Mutations in a minibinder modeled against an IS200-like transposase domain

The starting design was a 93-residue minibinder that lay with its seventh strand paired to a strand of the target, a bacterial transposase IS200-like domain-containing protein, and its first helix packed alongside. All complexes were modeled, and the binding outcomes drawn from them were predictions rather than measurements.

Target sequence: MTEDKHIFKRHNKTLLLYHIVFPVKYRRSALTPAVENTLKDLCLEIGVCYEMNFIEIGADDNHVHFLIQSIPSMSVTTIVTRIKSITAREIFKKHPEIKLLLWGGNFWTSGFYANTVGQYSNESMIKNYIKEQSVNYKKIYEEQLTLFY

Starting design: QYTLTITFDEEKRQIVIDENGKIYVVKASELGRVDIKLPNGKTLTVETSPNPKDPSKLIITITVGNAVAIWDADEVTEEDFKINISAMAPQLQ

In silico complex, binder last:
């Protein structure tokens, strides 16, 4: 039903759907519920500021998973760099105890996995794909069902 | 029966690819590239190359089809490599 609440990115009408995975440095200690909520809020702000639509954010014991819709002119490396740099900086700012817990080290590792999982006509397959990545997967954020308009 | 394993030897700082008993090595400490054509028709590329944001440093990139995994060559651990390689496994079949 809702049509004016979900806006396609207008650049050439081709949208890419990425599954992106970051390993979390010292994972069990750093990704508290409060940090997870901050991460969600930061990602949604990043999406407003850039041509990135966060469809789902989740976590398992060792990773954070993102399902992101973006335009072809934005490389996956640019997407990753923006997310990592902004979120790490702002998480340390809001949760300074995490920087101490990490002995002054980085929040994210340098590694990532990314896959272009295809056009969004197969949304349920993509969400099932993400759930199958880990037994202990927890959703931090999920966008409502307006992706296909 | 096709077998393929990709592992990171943290002590030697190298990627080891075992394709049906044939061993390929890509070192994390220097430029190098291996391309392997998989039975599914896709090409697996494993490469150590300059970091485009800091050319004095190296990255490791593994590509197959539409999937990519990237690490900083001097920071990657065996565990972090294994975790992201396992996410890539469906593309390797």
């Amino acid at each position: 039903m809702t049509e004016d609440k979900h806006i396609f990115k207008r650049h050439n009408k081709t949208l890419l759907l990425y599954h992106i995975v970051f390993p979390v440095k010292y994972r069990r200690s750093a990704l508290t519920p409060a940090v997870e909520n901050t991460l969600k809020d930061l990602c949604l702000e990043i999406g407003v500021c850039y041509e990135m639509n966060f469809i789902e954010i989740g976590a398992d014991d060792n990773h954070v998973h993102f399902l992101i819709q973006s335009i072809p002119s934005m490389s996956v490396t640019t997407i990753v760099t923006r997310i990592k740099s902004i979120t790490a900086r702002e998480i340390f700012k809001k949760h300074p105890e995490i920087k101490l817990l990490l002995w002054g080290g980085n929040f994210w590792t340098s590694g990532f996995y990314a896959n272009t999982v295809g056009q969004y006509s197969n949304e349920s397959m993509i969400k099932n794909y993400i759930k199958e990545q880990s037994v202990n997967y927890k959703k931090i954020y999920e966008e409502q069902l307006t992706l296909f308009y | 029966q096709y077998t393929l394993t990709i592992t990171f030897d943290e002590e030697k700082r190298q990627i080891v690819i075992d394709e049906n008993g044939k061993i390929y090595v890509v070192k994390a400490s220097e430029l190098g590239r291996v391309d392997i054509k998989l039975p599914n028709g896709k090409t697996l590329t494993v490469e150590t190359s300059p970091n485009p944001k800091d050319p004095s440093k190296l990255i490791i990139t593994i590509t197959v089809g539409n999937a990519v995994a990237i690490w900083d060559a001097d920071e990657v651990t065996e565990e972090d490599f294994k975790i992201n390689i396992s996410a890539m496994a469906p593309q390797l079949q």

Binder Asn66, Val68 and Ile70 formed backbone hydrogen bonds with target Thr116, Ala114 and Phe112, respectively. The binder's helix rested against target Pro23, Asn62, His63, Phe112 and Tyr113. Each trial mutated the parent, meaning the best design up to that point.

1. The mutation p.Ala67Leu enlarged a residue of the pairing strand that lay against target Tyr113 and Asn115. Put simply, the binder was predicted to stick far less tightly, and the parent was kept. The variant could not be placed reliably, perhaps because a space suited to a methyl group could not hold leucine.

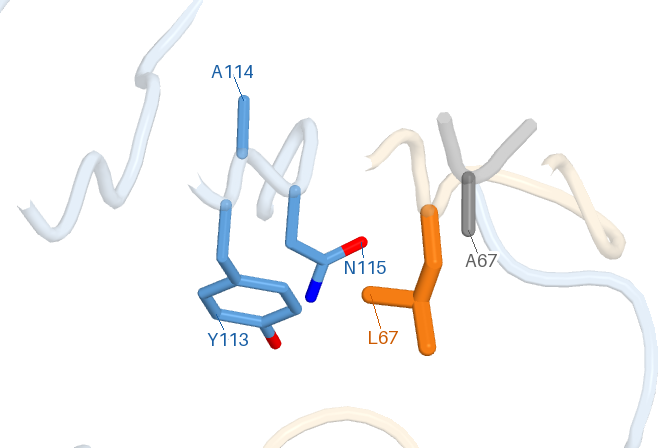
Binder p.Ala67Leu near target Tyr113, Ala114 and Asn115, with the old side chain in gray, the new one in orange and target residues in blue. Here and below, any dashes link polar atoms that lie close in one sampled model; the text goes by what most predictions agree on, which may be fewer bonds.

2. In p.Glu75Met/p.Asp80Glu, the original loop glutamate grazed target Ser110 and the helix aspartate grazed target Thr109. The pair tended to worsen predicted binding and was dropped. Met75 still only brushed Ser110, while the longer Glu80 settled against Thr109. These contacts did not explain the decline, and neither mutation could be blamed individually.

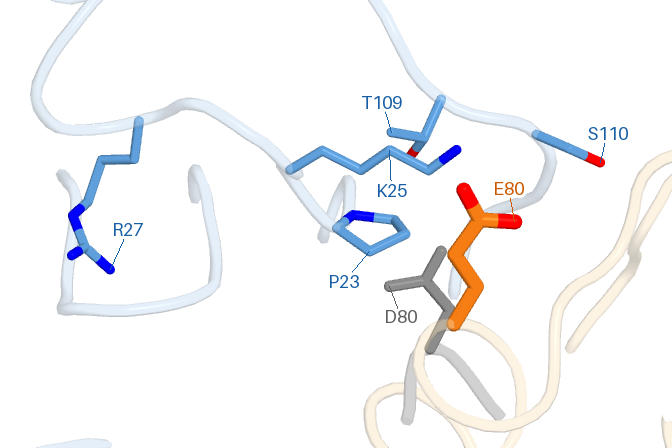
Binder p.Asp80Glu with target Pro23, Lys25, Arg27, Thr109 and Ser110.

3. The mutation p.Asp80Gln put a neutral amide in place of the aspartate that skimmed target Thr109. The modeled interface was likely worse than that of the parent, which was retained. No dependable placement emerged. Losing a negative charge near the target's basic Lys25 and Arg27 may have mattered, although no salt bridge had been seen.

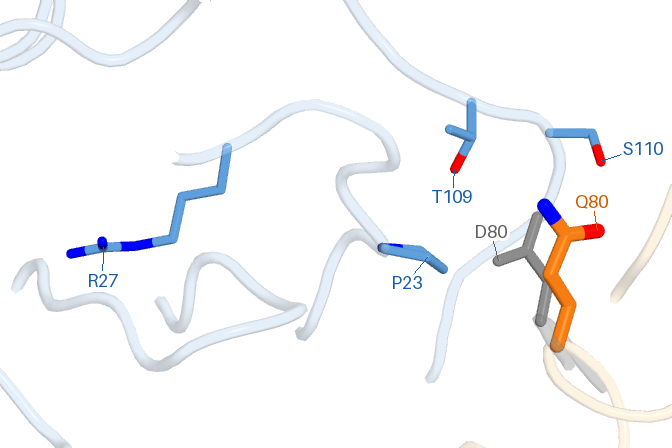
Binder p.Asp80Gln with target Pro23, Arg27, Thr109 and Ser110.

4. The pair p.Ala67Val/p.Val68Leu enlarged adjacent strand residues. Ala67 touched target Tyr113 and Asn115, while Val68 hydrogen-bonded to and rested on target Ala114. Benchmarked against the parent, the variant ranked lower for predicted binding and was discarded. Its position on the target was uncertain. Crowding at binder position 67 would agree with trial 1, but leucine's weaker preference for strands could also have contributed.

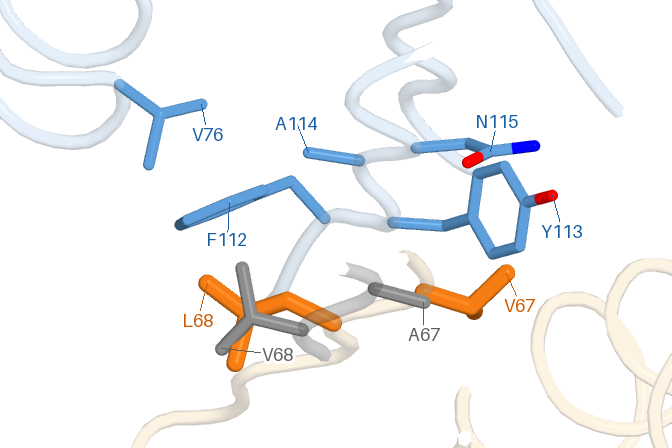
Binder p.Ala67Val/p.Val68Leu with target Val76 and Phe112 through Asn115.

5. The mutation p.Ala69Ile enlarged another strand alanine, which contacted target Tyr113. The binder was predicted to stick more tightly, and this variant became the parent. Ile69 kept the contact, although binder Lys53 lost its hydrogen bond to target Thr81. Isoleucine probably offered the aromatic ring more nonpolar surface, and its β-branched shape suits a strand.

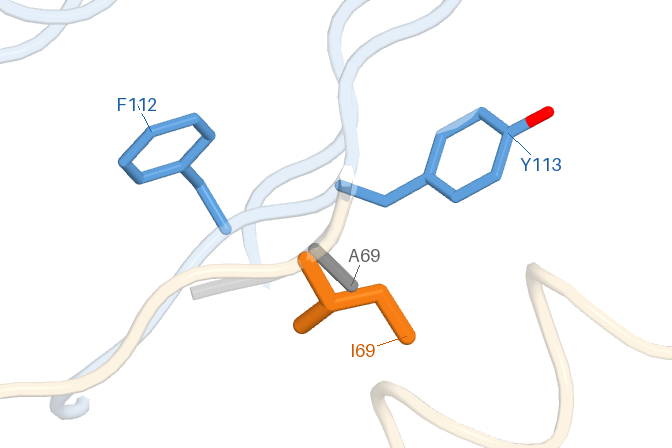
Binder p.Ala69Ile with target Phe112 and Tyr113.

6. The pair p.Glu75Phe/p.Glu79Ala removed two acids, one in the loop glancing off target Ser110 and one in the helix lying against target Lys25. It worsened predicted binding sharply and was not kept. The model gave no trustworthy arrangement. A bulky ring beside a polar loop, or the loss of an acid beside lysine, could each have been responsible.

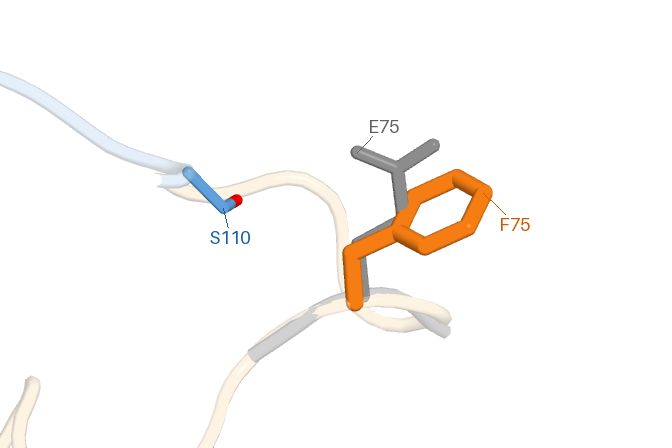
Binder p.Glu75Phe near target Ser110, overlaid on the parent's pose.

7. In p.Val68Asp/p.Trp71Phe, both sites lay on the pairing strand, where valine had met target Ala114 and tryptophan had covered target Gly111. The modeled interface was likely much worse than the parent's, so the parent remained. Docking was unresolved. Aspartate is a poor strand former and costly to bury, and phenylalanine offers a smaller ring, but the two effects were not separated.

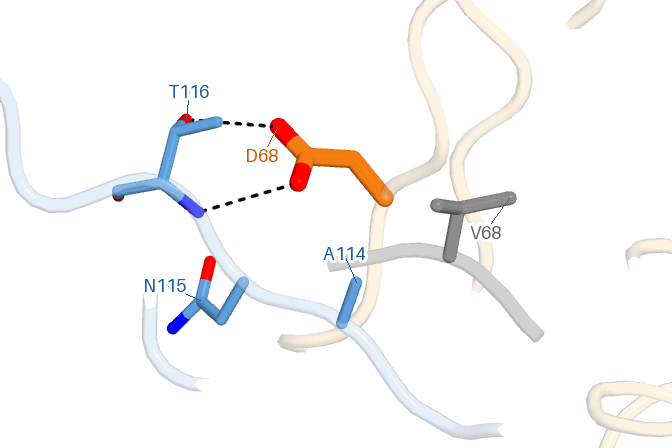
Binder p.Val68Asp with target Ala114, Asn115 and Thr116.

8. The mutation p.Glu79Thr altered only the helix glutamate that lay against target Lys25. Compared with the parent, the variant ranked far lower for predicted binding and was set aside. It had no reliable placement. Threonine is short and unfavorable in helices, so it may have both lost the lysine contact and unsettled the helix.

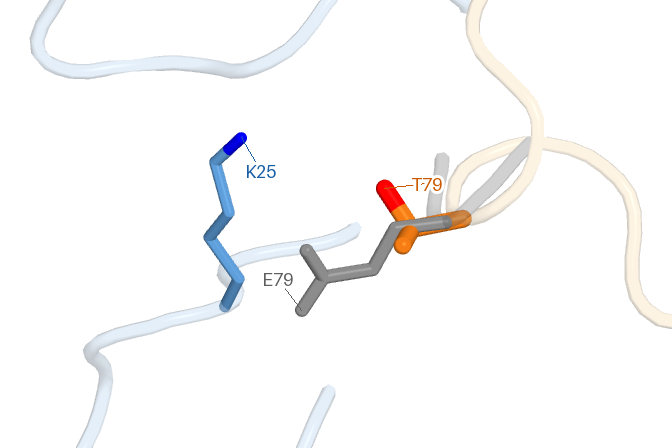
Binder p.Glu79Thr near target Lys25, overlaid on the parent's pose.

9. The pair p.Lys53Tyr/p.Asn84Thr replaced a loop lysine that now only grazed target Thr81 and a helix asparagine that rested on target Pro23. The binder was predicted to stick much less tightly, and the parent stood. No clear binding arrangement was found. A β-branched residue may again have strained the helix, although the tyrosine could also have been the cause.

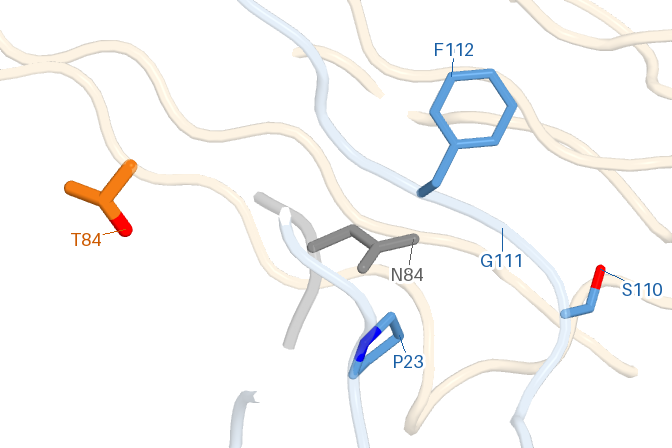
Binder p.Asn84Thr with target Pro23, Ser110, Gly111 and Phe112, overlaid on the parent's pose.

10. The mutation p.Ala87Gly removed a helix methyl group that touched target Tyr113. It greatly weakened predicted binding and was rejected. The complex could not be modeled with confidence. Glycine presumably left a gap beside the ring while making the helix more flexible.

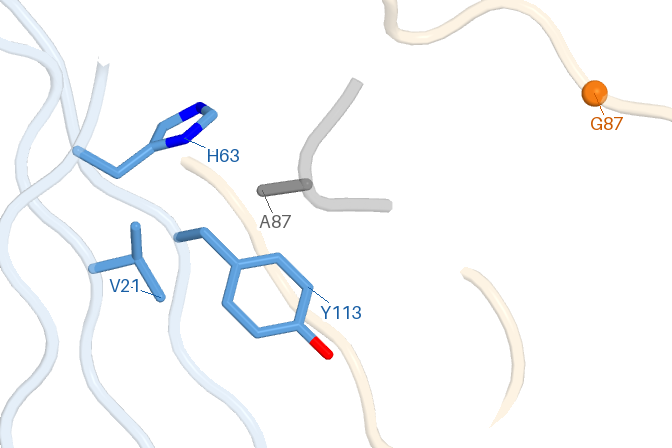
Binder p.Ala87Gly with target Val21, His63 and Tyr113, overlaid on the parent's pose.

11. In p.Thr5Arg/p.Asn84Leu, the threonine on the first strand had no stable target contact, and the asparagine lay on target Pro23. The modeled interface was likely far better than the parent's, and both mutations were carried forward. Arg5 made no lasting contact either, whereas Leu84 spread across target Pro23, Gly111, Phe112 and Tyr113. A helix-favoring, nonpolar side chain filling this hydrophobic patch was the plausible explanation, although leucine was never tested alone.

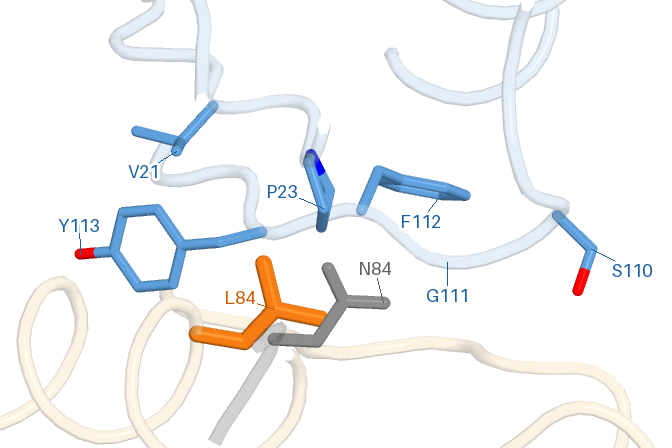
Binder p.Asn84Leu with target Val21, Pro23 and Ser110 through Tyr113.

12. The pair p.Glu75Lys/p.Glu79Gln revisited two acids. In the new parent, Glu75 hydrogen-bonded to target Ser110, including its backbone, while Glu79 no longer held a target contact. The variant ranked about level with the parent for predicted binding and was not adopted. Lys75 rested on Ser110 without those bonds, and Gln79 made no consistent contact. Neither acid seemed essential in this parent, perhaps because the interface was better anchored elsewhere.

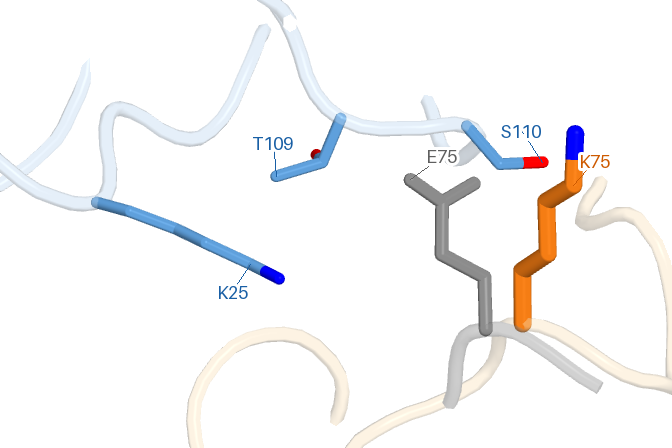
Binder p.Glu75Lys with target Lys25, Thr109 and Ser110.

13. The mutation p.Asp72Thr changed a strand residue that lay against target Ser110 and hydrogen-bonded to it through the binder backbone. The binder was predicted to stick about as tightly as before, and the parent was unchanged. Thr72 only skimmed Ser110, suggesting that this peripheral bond contributed little.

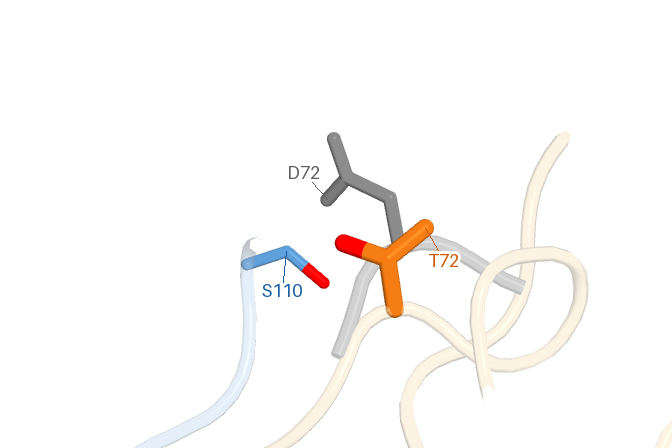
Binder p.Asp72Thr with target Ser110.

14. The mutation p.Asp80Glu, now made alone, lengthened an acid that in this parent rested on target Pro23. It tended to leave predicted binding unchanged and was not retained. Glu80 kept that contact and added a hydrogen bond to target Thr109, possibly too exposed to water to help. Because the parent had changed, this did not establish methionine as the cause in trial 2.

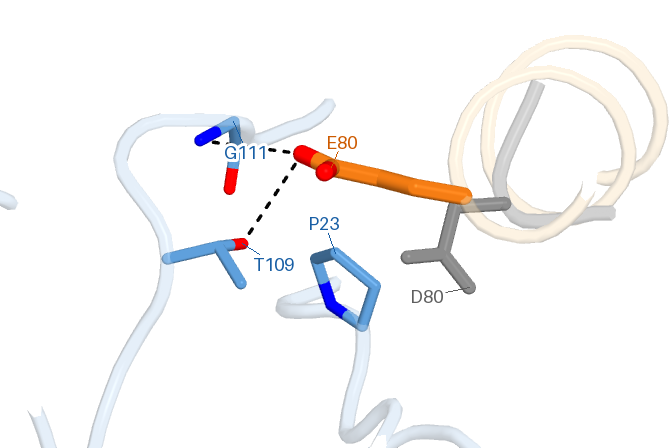
Binder p.Asp80Glu with target Pro23, Thr109 and Gly111.

15. In p.Asn66Ser/p.Gln91Glu, the loop asparagine had hydrogen-bonded to and lain against target Thr116, and the helix glutamine had brushed target Tyr113 and Asn115. The modeled interface was likely on a par with that of the parent, which was kept. Ser66 lost the backbone-to-backbone bond but still bonded to the Thr116 backbone, and both new residues hydrogen-bonded to Asn115. The polar gains and losses may have canceled out.

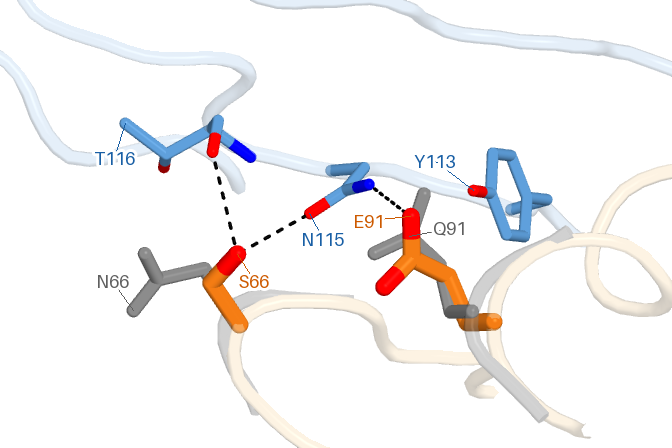
Binder p.Asn66Ser/p.Gln91Glu with target Tyr113, Asn115 and Thr116.

The best design overall came from trial 11 and carried p.Thr5Arg/p.Ala69Ile/p.Asn84Leu. Its interface was modeled with confidence, and its predicted binding was far better than that of the starting design.

Final design: QYTLRITFDEEKRQIVIDENGKIYVVKASELGRVDIKLPNGKTLTVETSPNPKDPSKLIITITVGNAVIIWDADEVTEEDFKILISAMAPQLQ

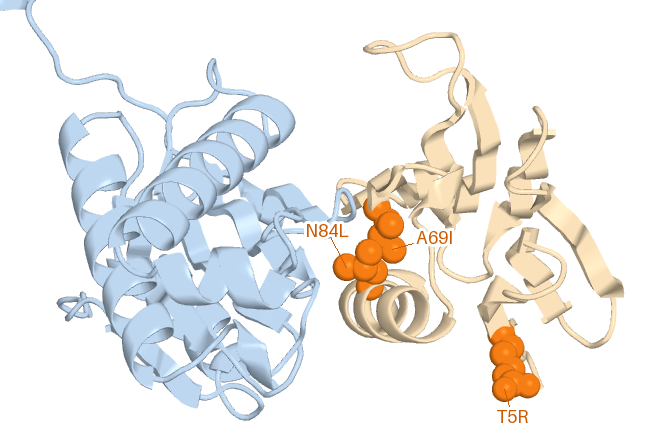
The whole final complex, with the target in pale blue, the binder in pale orange and side chains differing from the start as orange spheres.

For this target, the predictions favored a binder strand paired with target Phe112 through Thr116 by backbone hydrogen bonds from binder positions 66, 68 and 70, with strand-forming valine and isoleucine at the latter two. They also favored nonpolar packing around target Tyr113, with size matched to each site: alanine at binder position 67, isoleucine at 69, leucine at 84 and alanine rather than glycine at 87. Binder Met88 joined this cluster, while Ile83 covered target Asn62 and His63 and Trp71 covered target Ser110 and Gly111.

The predictions disfavored extra bulk at binder position 67, threonine at 79 and, in the starting design, glutamine at 80. Aspartate at 68, phenylalanine at 71 or 75 and threonine at 84 were also suspect, though tested only in pairs. Once the nonpolar core was filled, polar exchanges at binder positions 66, 72, 75, 79, 80 and 91 were tolerated, but new hydrogen bonds at the rim brought no predicted gain.